# Varying a nanobody against an Aeromonas TPM domain-containing protein

The target is a TPM domain-containing protein from Aeromonas: MRRTLRVCMTLLCLIPGMGQTCGYDALYPNPFEQSWPGALDVAMATAAAVNDERVARLPSLTGEAGFARSQAWLQTLKSRFQQAGVRGGVSILLVDSGLWSRLRGKESLLLQLHTAGPHPKDRMMLLSEAALDALLAGTLTIEEALRLGVVALPGEDGRQLQHDLHLALGS

The starting nanobody, numbered sequentially along its chain: QLQLVESGGGLVQAGGSLRLSCTASGSNFNMGWFRQGPGKEREFVAVISSDGSTTYYVDSVKGRFTISRDNAKNTLYLQMNSLKSEDTAVYYCAAFKWTGGNIYVYWGKGTRVTVSS

Here is the predicted structure of the unmutated complex.
Amino acid sequence: MRRTLRVCMTLLCLIPGMGQTCGYDALYPNPFEQSWPGALDVAMATAAAVNDERVARLPSLTGEAGFARSQAWLQTLKSRFQQAGVRGGVSILLVDSGLWSRLRGKESLLLQLHTAGPHPKDRMMLLSEAALDALLAGTLTIEEALRLGVVALPGEDGRQLQHDLHLALGS
Amino acid sequence: QLQLVESGGGLVQAGGSLRLSCTASGSNFNMGWFRQGPGKEREFVAVISSDGSTTYYVDSVKGRFTISRDNAKNTLYLQMNSLKSEDTAVYYCAAFKWTGGNIYVYWGKGTRVTVSS
Repeated sequence: MRRTLRVCMTLLCLIPGMGQTCGYDALYPNPFEQSWPGALDVAMATAAAVNDERVARLPSLTGEAGFARSQAWLQTLKSRFQQAGVRGGVSILLVDSGLWSRLRGKESLLLQLHTAGPHPKDRMMLLSEAALDALLAGTLTIEEALRLGVVALPGEDGRQLQHDLHLALGS
Repeated sequence: QLQLVESGGGLVQAGGSLRLSCTASGSNFNMGWFRQGPGKEREFVAVISSDGSTTYYVDSVKGRFTISRDNAKNTLYLQMNSLKSEDTAVYYCAAFKWTGGNIYVYWGKGTRVTVSS
């Protein structure tokens, strides 16, 4: 019984000595230090899109609340992939926080949070939190998100992933 | 309000060098250089993390440009070597702050670099 308290999910992001540092704490290094090629371009495009009112500015949430919001978005994205019959094997970077996550599997998907970086065999998606919110809310299509640069799908598999995202989000 | 003041721009012949500087009125930001050439969109050039440990460059400047910072002076540098005519642009200093799920960007006024052939 006592060992289960050491891995309590409610405190995982708030125990920096026991787990990964979360970019949702205003006292920790900015997420750029965990960046990936193209992540800065997505961040800059998002700032421009929000200033131009093409993408909504998010309510300000930091720390545990900010992480919980991102977890909920990523769980919703997973559910959309499952409902559309779209396979996983996707590594996802939220460029704002530097949070890497992974949608694993083919027929039954699993969301894995706080991964160390992209999985070598995964398709890759870089996006801002504001873009993820807009995509899930349906106020932004994946095609417009790519045109605005608030989403990037690098690598040879980018067109295939775009098609899968269209099926999962656009329907 | 963060203030960013650039200097070091000018006219230089192809193959030459320039060093740009940007002094910030605050600390604890990622910082970078962007440029806007004639008739073009503003594009990323180089960026450095708040503690100076991580850098990234656009491919066209790798090996020629070096970004660095002196956190004791709140100053960002861009050393530009082996300059080419396509490097002609207004160069902007930028600082980035992530808070509350939003990305905030602060821009300098820019400094002009002209590379003559």

Nothing here has been assayed: all structures and effects on binding are a model's predictions.

## V47F + W98Y

The binder's Val47 rests against target Phe32 and Leu40, and its Trp98 against target Pro31, Phe32, Ala43 and Asp96. With both replaced, the variant is a poorer predicted binder, so the start remains the working design. The model cannot place it reliably, leaving its contacts unknown. Phenylalanine may crowd the space valine fills.

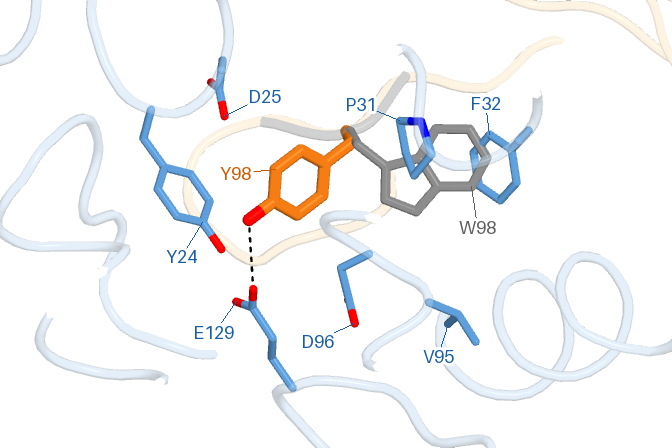
W98Y near target Pro31, Phe32 and Asp96, with the old side chain gray, the new one orange and target residues blue. Each close-up shows one of several predicted models, with close polar atoms joined by dashes; a bond that most other predictions lack is treated as absent in the text.

## W98Y + G101K

The same tyrosine accompanies lysine at binder Gly101, which grazes target Leu58, Leu61, Arg69, Asp96 and Glu129. This variant is expected to be a much weaker binder. Its placement is uncertain, but a long, charged side chain may not fit where glycine sits.

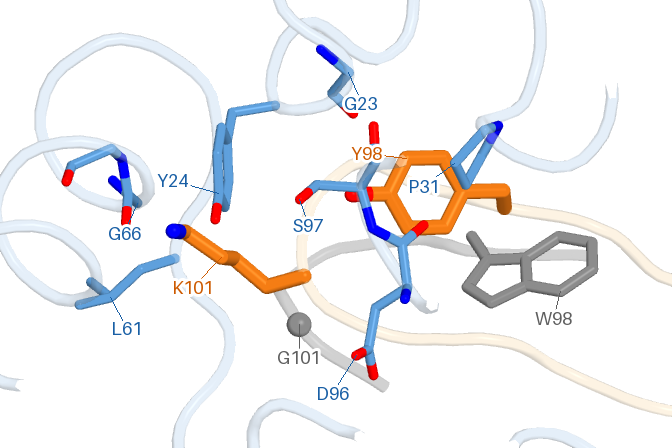
W98Y + G101K laid onto the working design's pose, near target Pro31, Leu61 and Asp96.

## N30P

Binder Asn30 hydrogen-bonds to the target's own Asn30 and leans on its Phe32. Proline here makes a poorer predicted binder. No dependable structure emerges, though proline cannot reproduce asparagine's side-chain hydrogen bonding and may distort the loop.

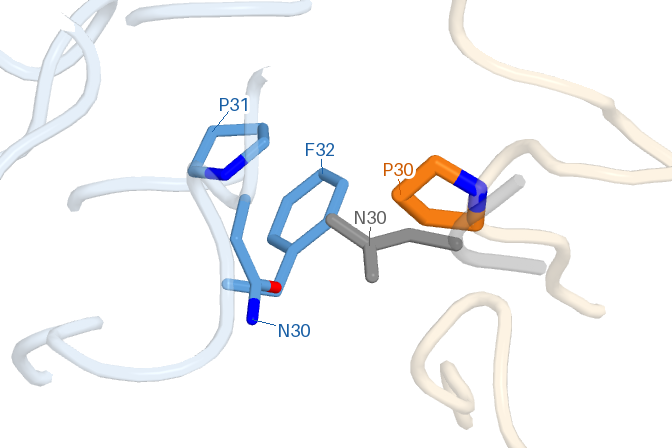
N30P beside target Asn30, Pro31 and Phe32.

## W98M + N102Y

Methionine replaces the binder's tryptophan beside target Pro31 and Phe32, and tyrosine replaces its Asn102, which hydrogen-bonds to the backbone of target Leu58. The result is a far poorer predicted binder. The new contacts are unresolved; losing that bond could contribute, but the edits cannot be separated.

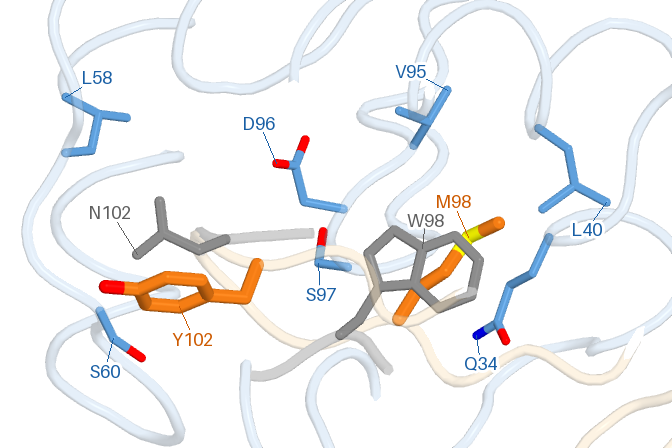
W98M + N102Y near target Leu58, Ser60 and Asp96.

## F96R

Binder Phe96 lies against Leu40 and Met44 on a target helix. With arginine there, a much weaker binder is expected. The model finds no convincing arrangement, plausibly because burying a charge against this hydrophobic patch is costly.

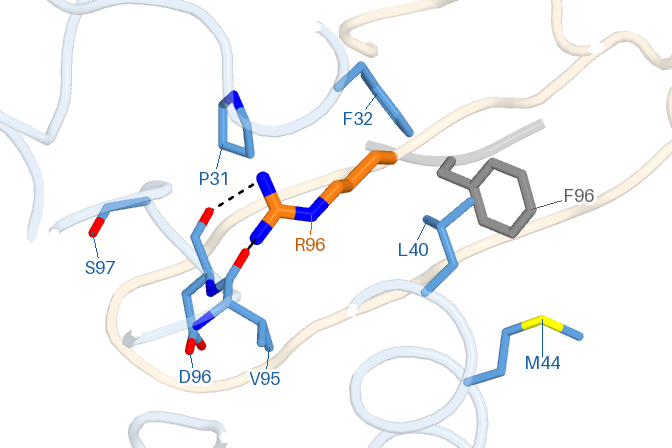
F96R among target Phe32, Leu40 and Met44.

## N30P + W98L

Both edited binder residues, Asn30 and Trp98, contact target Phe32. The variant is a poorer predicted binder, with no trustworthy geometry. Since N30P is unfavorable alone, this says little about leucine.

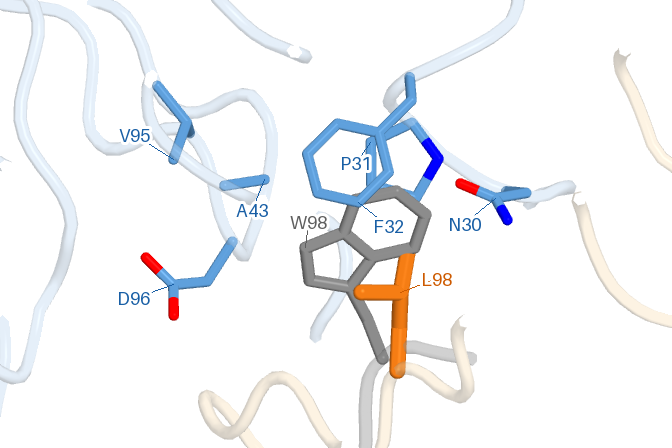
W98L near target Pro31, Phe32, Ala43 and Asp96.

## N102M + Y104R

On the binder, Asn102 bonds to the backbone of target Leu58, while Tyr104 only brushes target Arg57. Changing both is expected to give a weaker binder. Without a reliable complex, the reasons are tentative: methionine lacks the hydrogen-bonding amide, and arginine may repel target Arg57.

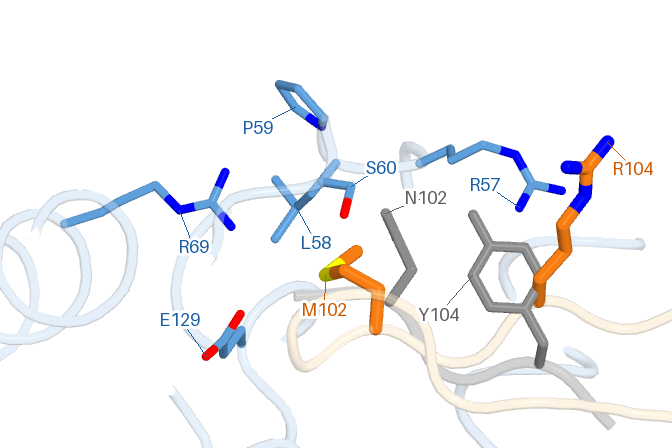
N102M + Y104R near target Arg57, Leu58 and Pro59.

## I103L

Binder Ile103 nestles against the target's helical Ala43, Thr46 and Ala47. Its isomer leucine yields a poorer predicted binder. Where leucine settles is unclear, but the result suggests that branching matters here as well as hydrophobicity.

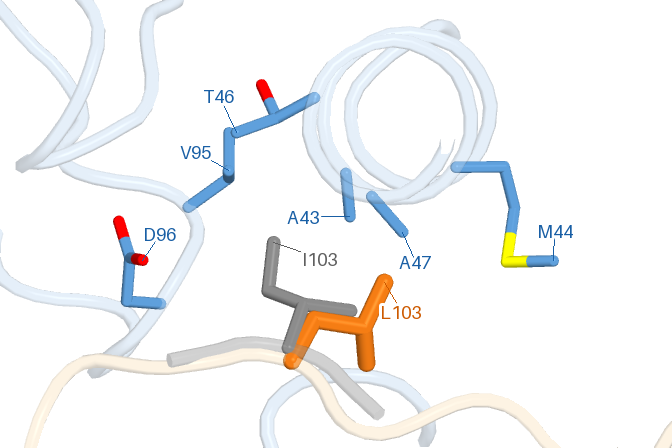
I103L beside target Ala43, Thr46 and Ala47.

## S50K + Y104S

The binder's Ser50 hydrogen-bonds to target Glu33, and its Tyr104 skims target Arg57. This pair of edits is expected to make a weaker binder. Lysine could in principle pair with the glutamate, but the structure is too uncertain to show that or to explain the loss.

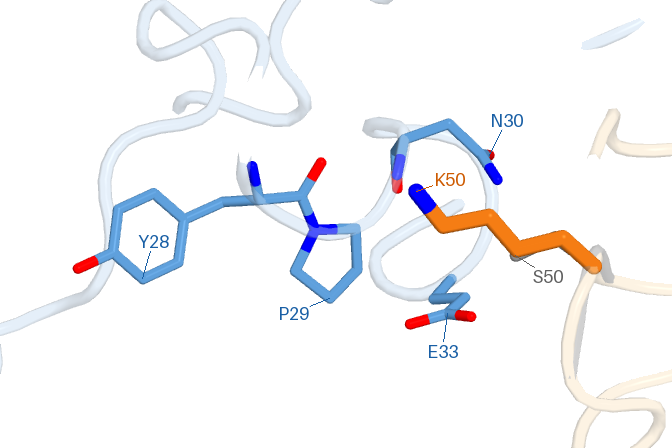
S50K laid onto the working design's pose, near target Asn30 and Glu33.

## T54S + W98S

Binder Thr54 lightly touches target Phe32 and Glu33, while binder Trp98 covers target Pro31, Phe32, Ala43 and Asp96. With serine at both, the variant is a far better predicted binder and becomes the working design.

In the binder, Ser54 now sits against target Glu33. Ser98 keeps contact with target Phe32 and Asp96 and adds a hydrogen bond to the latter's backbone. Binder Val105 also reaches target Ala47. A small polar residue at 98 may let the loop seat more closely, although neither edit is tested alone.

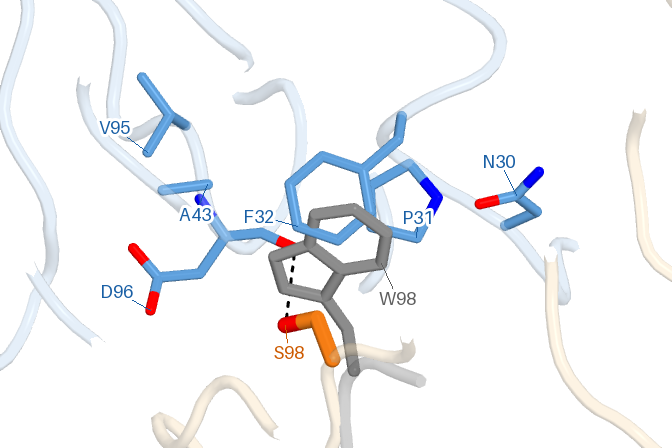
W98S near target Pro31, Phe32 and Asp96.

## K97F + G100W

Binder Lys97 has no consistent partner on the target. Binder Gly100 uses its backbone to hydrogen-bond with target Arg69 and the backbone of target Leu61. A much weaker binder is expected from these edits. The complex is poorly defined; tryptophan may disrupt glycine's close approach, though K97F could also contribute.

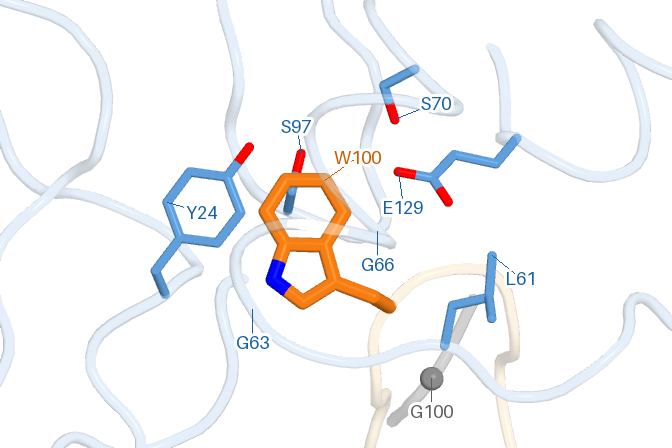
G100W near target Leu61, Gly66 and Glu129.

## V105M

Binder Val105 touches target Met44 and Ala47. Methionine makes an about equally good predicted binder, and the working design keeps valine. The new side chain retains the Met44 contact but not the one with Ala47, suggesting some latitude at this hydrophobic position.

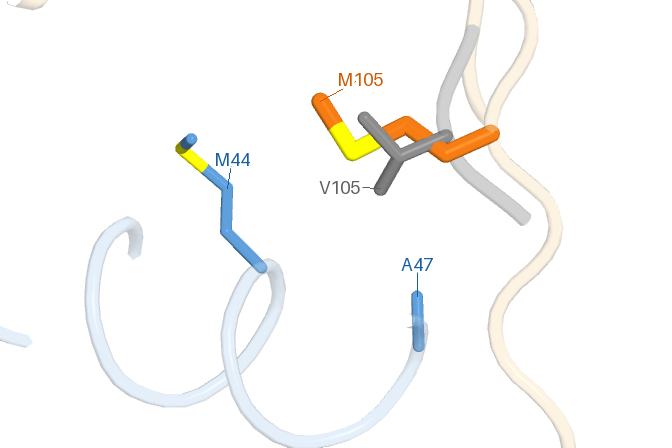
V105M beside target Met44 and Ala47.

## S98L

Binder Ser98 meets target Phe32 and Asp96, hydrogen-bonding to the aspartate's backbone. The leucine variant is a far poorer predicted binder. Leucine contacts target Pro31 and Asp96, but the hydrogen bond is gone, and binder Phe34 loses its contact with target Leu40. This single edit isolates position 98, where serine's small size and hydroxyl probably help the surrounding interface fit.

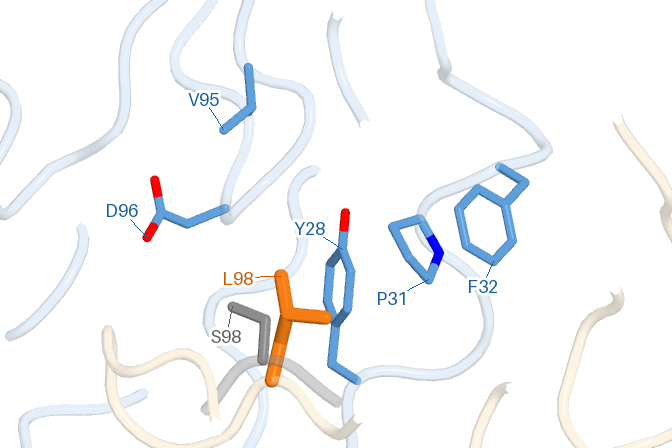
S98L near target Pro31, Phe32 and Asp96.

## S49G + G100M

In the working design, Ser49 makes only glancing contact with target Asn30 and Glu33, and Gly100 bonds to target Leu61 and Arg69. The variant is expected to be a much weaker binder. It cannot be positioned with confidence. Bulk at 100 is again a plausible cause, though glycine at 49 might also loosen the binder.

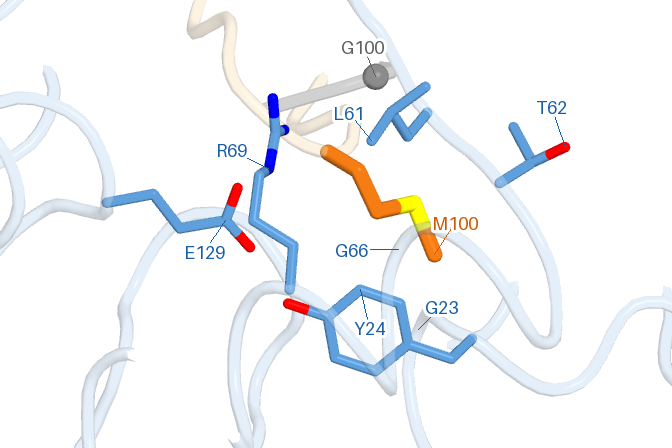
G100M near target Leu61, Thr62 and Arg69.

## S54N

Binder Ser54 lies against target Glu33. Asparagine gives a far better predicted binder and joins Ser98 in the working design. It hydrogen-bonds to target Gln34. Meanwhile, binder Asn30 and Ser49 gain contact with target Pro31, and binder Tyr56 with target Glu33. The longer amide probably reaches a partner that serine cannot, settling its neighbors against this target loop.

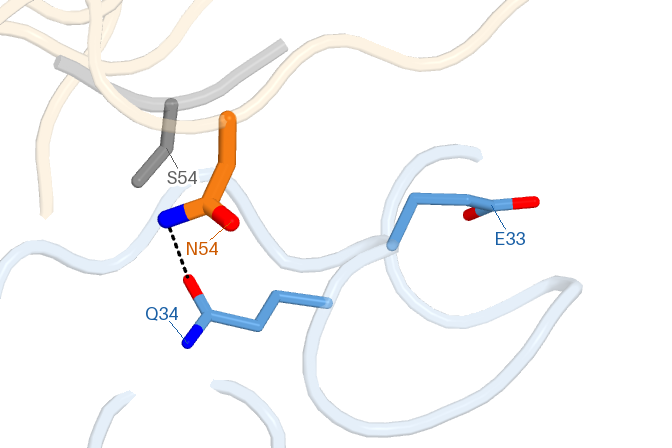
S54N beside target Glu33 and Gln34.

## Y56F + G100K

Binder Tyr56 rests on target Glu33 and Gln34, while binder Gly100 keeps its bonds to target Leu61 and Arg69. These edits produce a far poorer predicted binder and are not carried forward. The new contacts cannot be established. Lysine may crowd the loop and repel target Arg69, while the cost of removing tyrosine's hydroxyl is unknown.

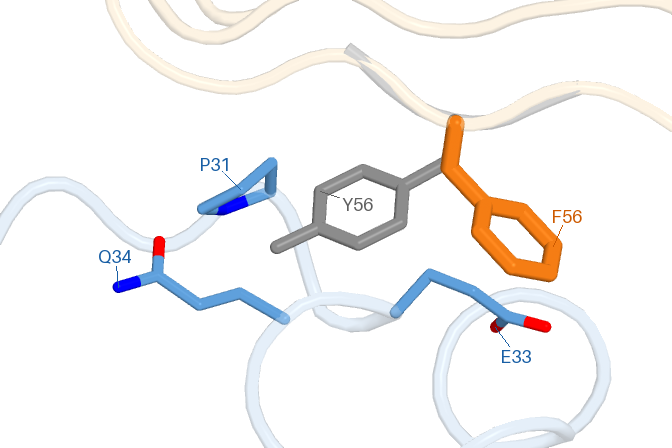
Y56F laid onto the working design's pose, near target Pro31, Glu33 and Gln34.

## The design with T54N + W98S

The best design overall carries T54N + W98S and is expected to be a much stronger binder than the start, with a confidently modelled interface: QLQLVESGGGLVQAGGSLRLSCTASGSNFNMGWFRQGPGKEREFVAVISSDGSNTYYVDSVKGRFTISRDNAKNTLYLQMNSLKSEDTAVYYCAAFKSTGGNIYVYWGKGTRVTVSS

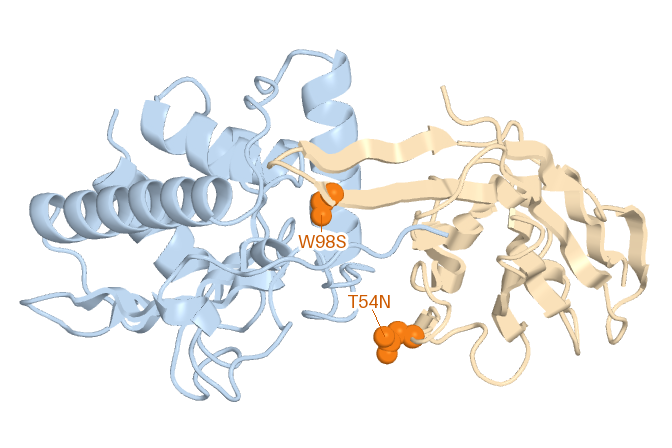
The whole final complex, with the target pale blue, the binder pale orange and the side chains changed by T54N + W98S as orange spheres.

The predictions favor a hydrophobic center. Binder Phe34, Phe44, Val47 and Phe96 gather around target Leu40, with Phe34, Phe96 and Val105 covering target Met44. Binder Ile103 fits against target Phe32, Ala43, Thr46, Ala47 and Asp96. Isoleucine is preferred to leucine there, whereas position 105 accepts valine or methionine.

Around that center, they favor compact, uncharged hydrogen-bonding residues on the binder: Asn54 for target Gln34, and Ser98, Asn30 and Asn102 for the backbones of target Asp96, Asn30 and Leu58, respectively. Binder Gly100 supplies backbone bonds to target Leu61 and Arg69.

Single edits argue against arginine at binder position 96, proline at 30 and leucine at 98. Large side chains at 100 and replacements for Asn102 also look best avoided, although that evidence comes only from paired edits.